Design review of a nanobody against ribosomal silencing factor RsfS

The starting design was a nanobody that sat with its CDR2 and CDR3 loops against the strands and neighbouring helices of RsfS from unclassified Planctomycetota. All structures and binding effects here came from computation rather than measurement.

Target: MTPRQLALLAAEVCDEKKAKEIIVLDVRKITTISDYFIVCSTTNERQARAIAEGMRMRMKELGRREMGVEGIEDARWVLQDFGDIVLHIFHESQREFYDIEGLWADAKQVRWKKASKKS

Starting nanobody: QVQLVESGGGLVQAGGSLRLSCAASGAISSISSMTWFRQAPGKEREFVAAVHLRLGLTTYLPSVKGRFTISRDNAKNTVYLQMSSLKPEDTAVYYCGGSPGPRIGRPEDADYWGQGTQVTVSS

Folding the sequences together gives this model.
Amino acid sequence: MTPRQLALLAAEVCDEKKAKEIIVLDVRKITTISDYFIVCSTTNERQARAIAEGMRMRMKELGRREMGVEGIEDARWVLQDFGDIVLHIFHESQREFYDIEGLWADAKQVRWKKASKKS
Amino acid sequence: QVQLVESGGGLVQAGGSLRLSCAASGAISSISSMTWFRQAPGKEREFVAAVHLRLGLTTYLPSVKGRFTISRDNAKNTVYLQMSSLKPEDTAVYYCGGSPGPRIGRPEDADYWGQGTQVTVSS
């Protein structure tokens, strides 16, 4: 899987767990740390942990190592680093506080929603 | 154990600039973020700015956005706060805090503290 495909997978995991304000940012021209950031908001600690665990399991199935995780204890800002991508899970009360828009204002947003499905 | 030492405070006229430094030593691998707080007389300690040491992510108190810039020098284990367009309301003791995770914004999120450096902005 390419880094872009991994980023879309992360967005799908967030969506499956009912996260809000899911965005995918192409940060390759912003930083050398990672290729994509995936950002989402949650309403409680259980939801944030479910996203992080779901993402760890999906990456393990792909043979991808979790390089690090921070903030899982209180889930105000969970940072899950997979190298090529970084997943950021914010409690909704913390989203504006961390100035995500200011930090990544120059990053291009990547469309992650699937094309309309027959339902 | 981590030791944090602030420097660079002083007296400055409104509109002026100062650069604060926070040098970290000891078991610095035990902290993930470094944060500036400030405490004005009669007020609680207030978040000012933070930087995630590995990822370089920054956050700011809204009232200082555009005036203050937090940065880091990982080779020196030092974090800086460049303050410009200073106002009398920025007068406070500025503290550097170190946290084990990205969680910031409250004084209780920091495990380690410096001694503080006084910033006084005269009108």

Residues are numbered sequentially along each chain. In CDR2, His52 hydrogen-bonded to target Glu70, Arg54 formed salt bridges with target Glu70 and Asp81, and Leu55 and Leu57 covered a hydrophobic patch. In CDR3, Pro102 rested on target Glu70, Trp77 and Leu79, while Asp109 paired with target Arg76. Framework Phe47 lay against target Phe97.

1. Pro102 to Leu with Glu108 to Ser was predicted to bind more weakly than the start, the first baseline. The proline had been in the interface, whereas Glu108 had no steady partner. The variant could not be placed reliably, leaving the cause open.

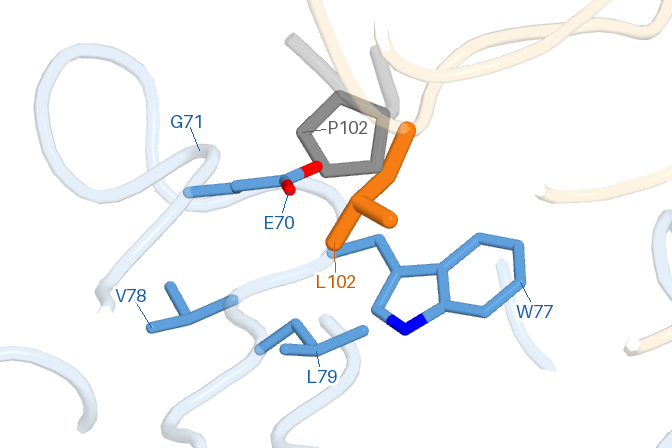
Pro102 to Leu, with the old side chain gray, the new one orange, and target residues including Glu70, Trp77 and Leu79 blue. In every panel, a dashed line is a polar contact in that particular model; the text follows the consensus of the predictions, so the two can differ.

2. Pro102 to Leu with Gly105 to Asp came out behind in the prediction. Gly105 had only grazed target Phe97. Replacing proline and glycine can alter a loop's shape, but no dependable pose showed whether it did.

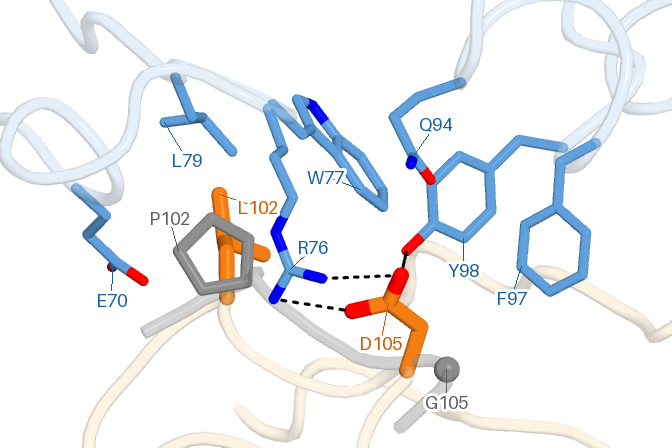
Pro102 to Leu and Gly105 to Asp, near target Arg76, Trp77 and Phe97.

3. His52 to Lys, Arg103 to Ile and Asp109 to Trp were expected to reduce affinity greatly. The original side chains had bonded to target Glu70, Asp74 and Arg76, respectively. Disturbing these polar links together may have been costly, though the new contacts were uncertain.

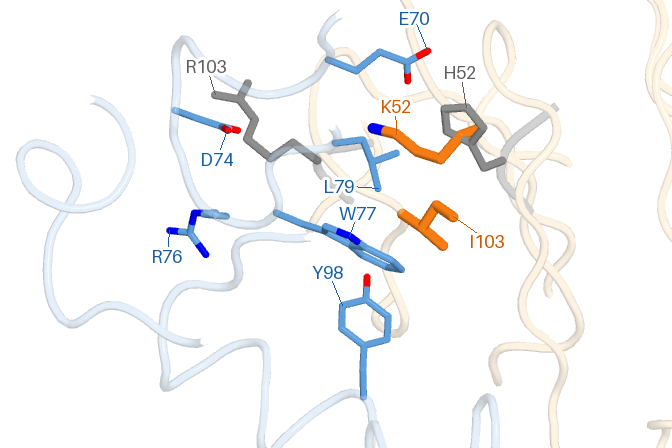
His52 to Lys and Arg103 to Ile, near target Glu70, Asp74 and Arg76.

4. Leu55 to Phe with Leu57 to Ile left predicted binding about level, so the baseline stayed. The ring kept target Ile33 and Leu79 and added Asp81 and Val86, while Ile57 lost target Phe37 and Leu103. Binder Arg103 also stopped packing against target Asp74. Gains and losses may have cancelled.

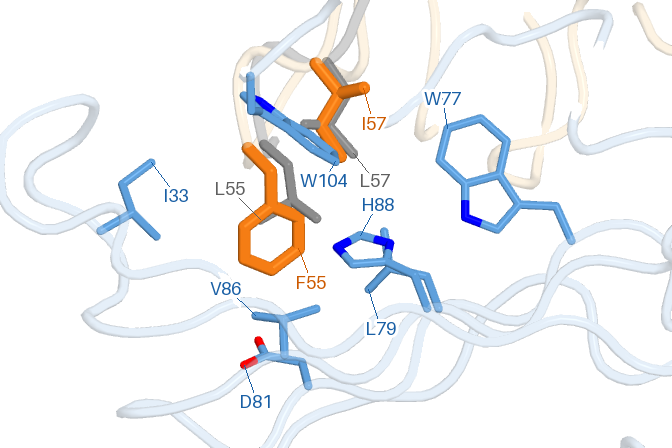
Leu55 to Phe and Leu57 to Ile, near target Ile33, Leu79 and Trp104.

5. Ser32 to Asp with Pro102 to Asp was predicted to impair binding severely. Both positions had been near target Glu70, so charge repulsion was plausible, although no trustworthy pose emerged.

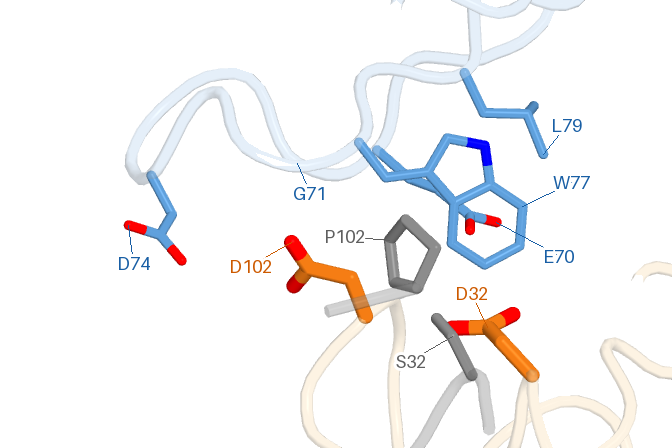
Ser32 to Asp and Pro102 to Asp, near target Glu70, Asp74 and Trp77.

6. Pro102 to Asp with Gly105 to Phe came out far behind in the prediction. The binding geometry was unresolved. A carboxylate probably suited the proline's site on target Trp77 and Leu79 poorly, but the bulky phenylalanine could also have contributed.

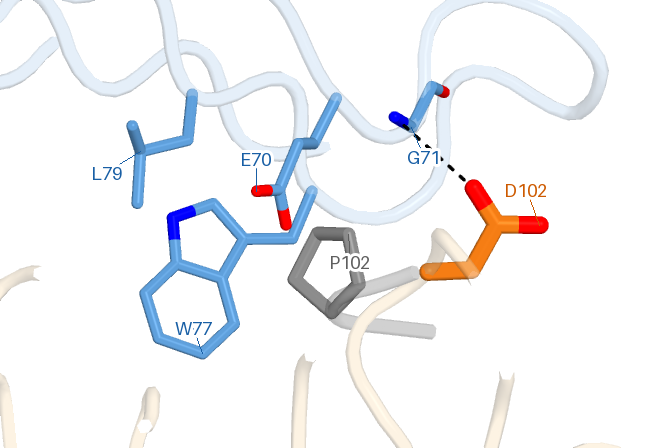
Pro102 to Asp, near target Glu70, Trp77 and Leu79.

7. With Arg54 to Lys and Pro102 to Leu, the nanobody was predicted to bind more weakly. Lysine kept the charge but lacked the broad guanidinium group suited to bridging target Glu70 and Asp81. Without a reliable pose, that explanation remained tentative.

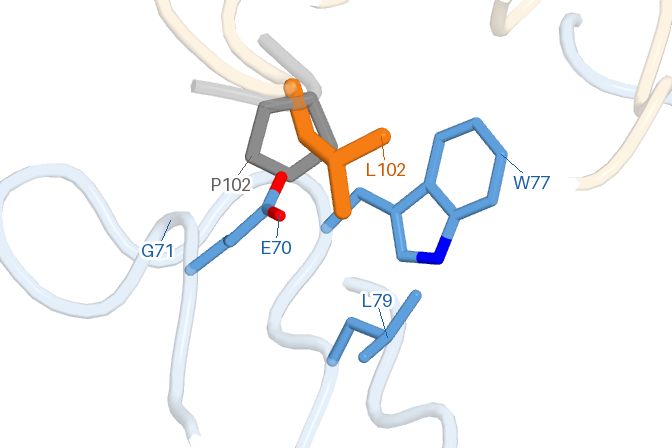
Pro102 to Leu, beside target Glu70, Gly71, Trp77 and Leu79.

8. Leu55 to Ala with Ile104 to Met was expected to reduce affinity. Leu55 had covered target Ile33 and Leu79, and Ile104 had leaned on target Tyr98. Alanine probably gave up hydrophobic contact, though the new arrangement was unclear.

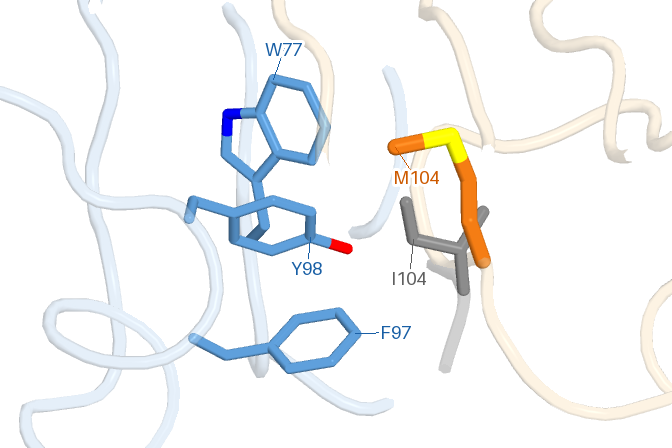
Ile104 to Met, near target Trp77, Phe97 and Tyr98.

9. Combining Leu55 to Phe, Leu57 to Ile and Arg103 to Ala was predicted to improve binding greatly, and all three entered the baseline. Only the alanine distinguished this from step 4, so it made the difference in this background. Arg103 had formed a salt bridge with target Asp74 but sat close to target Arg76; alanine merely brushed target Trp77. Relief of repulsion plausibly outweighed losing both that bridge and binder Asp109's bridge to Arg76.

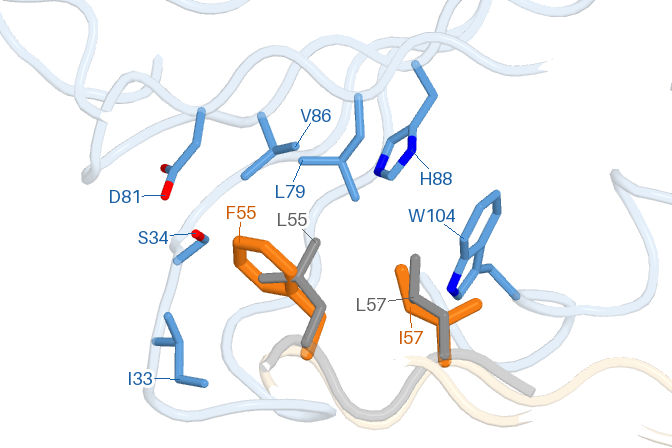
Leu55 to Phe and Leu57 to Ile, beside target Ile33, Val86 and Trp104.

10. Phe55 to Asn with Ala103 to Gln fell far behind the new baseline in the prediction. No credible pose was found, but a small polar amide seemed a poor substitute for a ring lying on target Ile33, Leu79 and Val86.

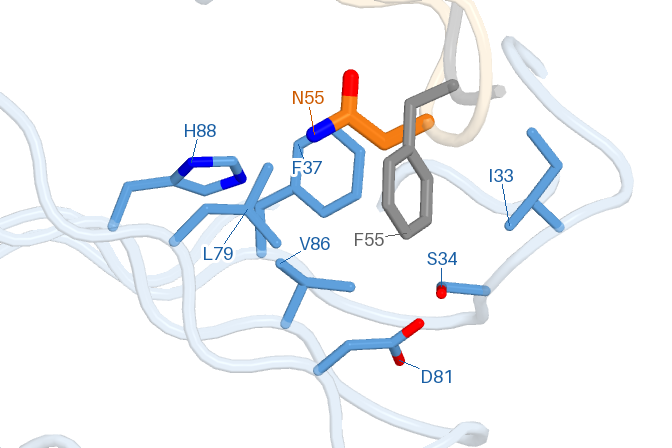
Phe55 to Asn, near target Ile33, Leu79 and Val86.

11. Ser33 to Thr with Gly105 to Asp was expected to enhance affinity, and both were kept. Where glycine had hardly reached the target, aspartate engaged target Arg76 through a salt bridge, Gln94 through a hydrogen bond, Phe97 through packing and Tyr98 through a backbone hydrogen bond. Binder Asp109 also regained its bridge. Position 33 had no steady contact before or after, making Asp105 the likelier contributor, although it had not helped enough alongside Leu102 in step 2.

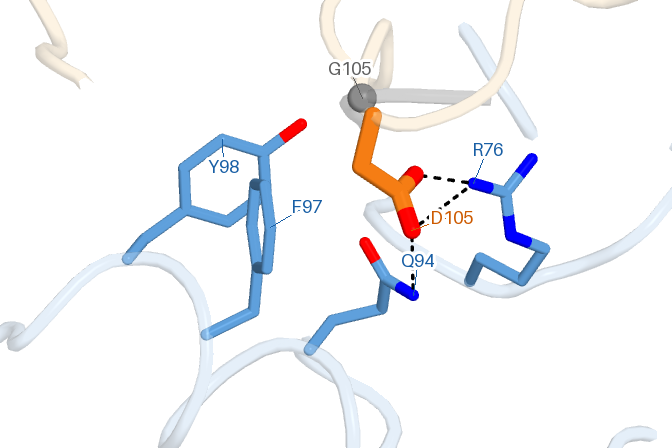
Gly105 to Asp, near target Arg76, Gln94, Phe97 and Tyr98.

12. Ile28 to Thr with Pro102 to Leu was predicted to impair binding sharply. Leucine added contact with target Leu79, and position 28 stayed off the interface. Elsewhere, binder Ser32 lost its hydrogen bond to target Glu70, and binder His52 and Thr59 lost some packing, suggesting that the surrounding loops accommodated this pair poorly.

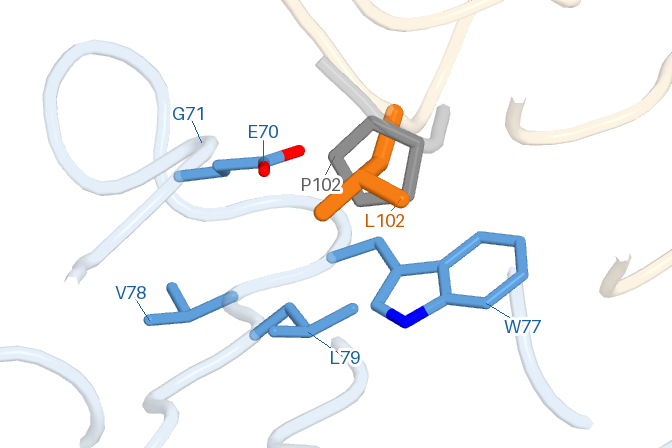
Pro102 to Leu, near target Glu70, Trp77 and Leu79.

13. Phe55 to Leu, Ala103 to Gly and Asp105 to Pro gave a design predicted to bind much more weakly. Leucine no longer reached target Phe37, Asp81 or Val86, glycine lost contact with target Arg76, and proline removed the aspartate's polar bonds. Any of these losses could have mattered.

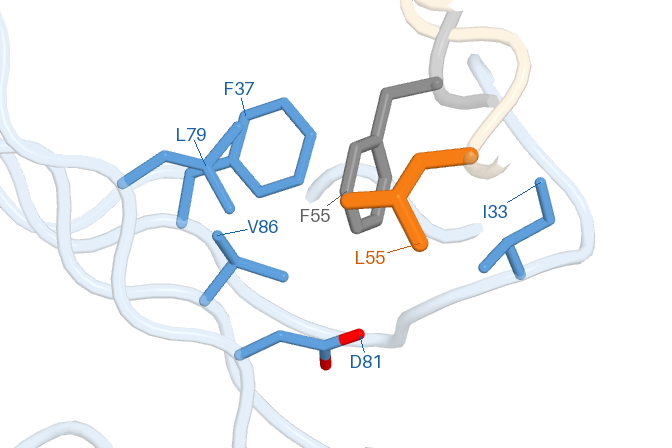
Phe55 to Leu, near target Phe37, Asp81 and Val86.

14. Gly101 to Thr with Asp105 to Gly came out behind in the prediction. Threonine gained contact with target Gly71, but position 105 kept only its backbone bond to target Tyr98. The added packing apparently could not replace the links to target Arg76, Gln94 and Phe97.

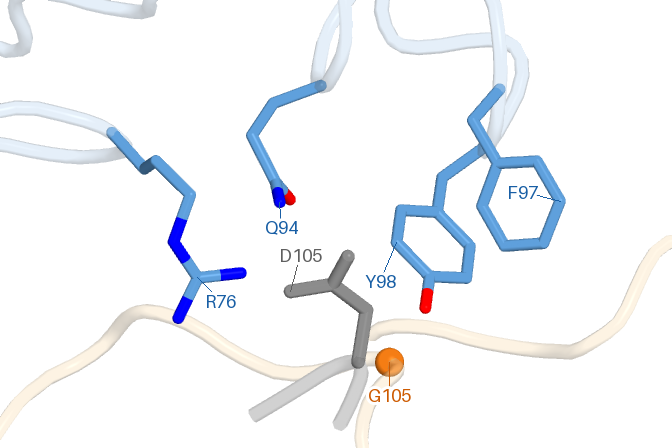
Asp105 to Gly, near target Arg76, Gln94, Phe97 and Tyr98.

15. Phe55 to Asn with Asp105 to Ser was expected to reduce affinity substantially. Asparagine touched only target Ile33. Serine hydrogen-bonded to target Arg76 and Gln94 but could not form a salt bridge. Lost hydrophobic coverage and lost charge may both have counted.

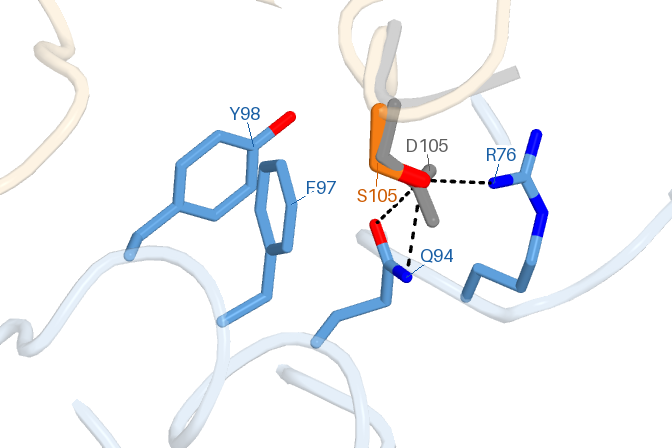
Asp105 to Ser, near target Arg76, Gln94 and Phe97.

16. Phe55 to Leu with Gly101 to Ser was predicted to impair binding. Serine only skimmed target Gly71, while leucine again gave up target Phe37, Asp81 and Val86. The ring's wider reach therefore seemed useful in this baseline.

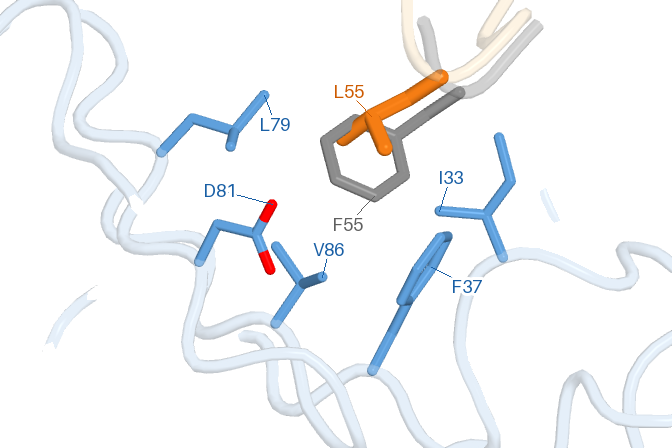
Phe55 to Leu, beside target Ile33, Phe37, Leu79 and Val86.

17. Ile57 to Val with Thr59 to Gln came out far behind in the prediction. Valine lost target Phe37, both positions lost target Leu103, and binder Ile104 lost its backbone bond to target Tyr98. This patch appeared sensitive to side-chain size and shape.

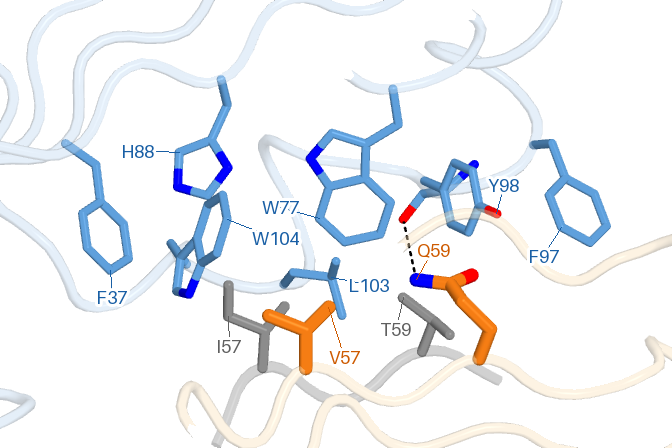
Ile57 to Val and Thr59 to Gln, near target Phe37, Tyr98 and Leu103.

18. With Leu53 to Gly and Pro102 to Leu, the nanobody was predicted to bind more tightly, and both changes were kept. Leu102 added target Leu79, as in step 12, while Gly53 only grazed target Glu70. Binder His52 traded target Glu70 and Leu79 for Trp77 and Tyr98, and binder Arg54 gained a backbone hydrogen bond to Glu70. Glycine may have let CDR2 adjust around the leucine, which had fared worse in every other pairing.

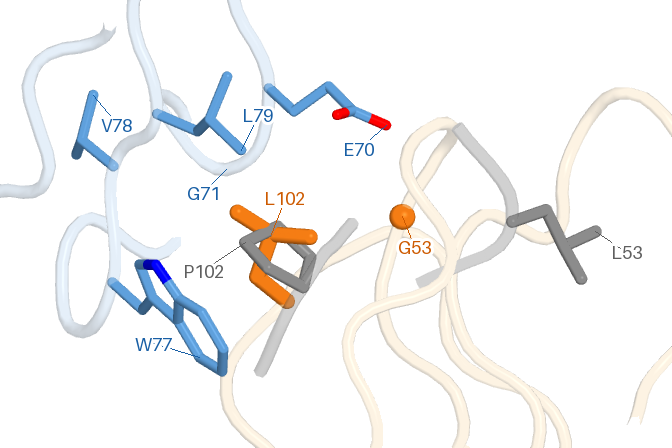
Leu53 to Gly and Pro102 to Leu, near target Glu70, Trp77 and Leu79.

Step 18 gave the best design, predicted to bind far more tightly than the start through a confidently modelled interface. Its new residues were Thr33, Gly53, Phe55, Ile57, Leu102, Ala103 and Asp105.

Final nanobody: QVQLVESGGGLVQAGGSLRLSCAASGAISSISTMTWFRQAPGKEREFVAAVHGRFGITTYLPSVKGRFTISRDNAKNTVYLQMSSLKPEDTAVYYCGGSPGLAIDRPEDADYWGQGTQVTVSS

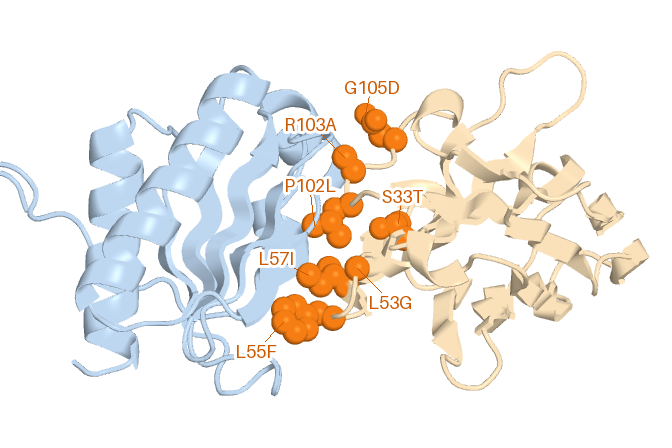
The final complex, with the target pale blue, the binder pale orange and side chains that differ from the start as orange spheres.

Overall, the predictions favored broad hydrophobic coverage from CDR2: an aromatic ring at binder position 55 over target Ile33, Leu79 and Val86, isoleucine at 57 against target Trp77 and Trp104, and threonine at 59 on target Tyr98. They also favored matched charges, with binder Arg54 facing target Asp81, and binder Asp105, Asp109 and a small neutral residue at 103 around target Arg76. Binder position 102 suited a nonpolar side chain, with leucine coming out ahead only alongside Gly53. The binder features to avoid, mostly inferred from combined changes, were arginine at 103, aspartate near target Glu70, small or polar residues at 55, and loss of the negative charge at 105.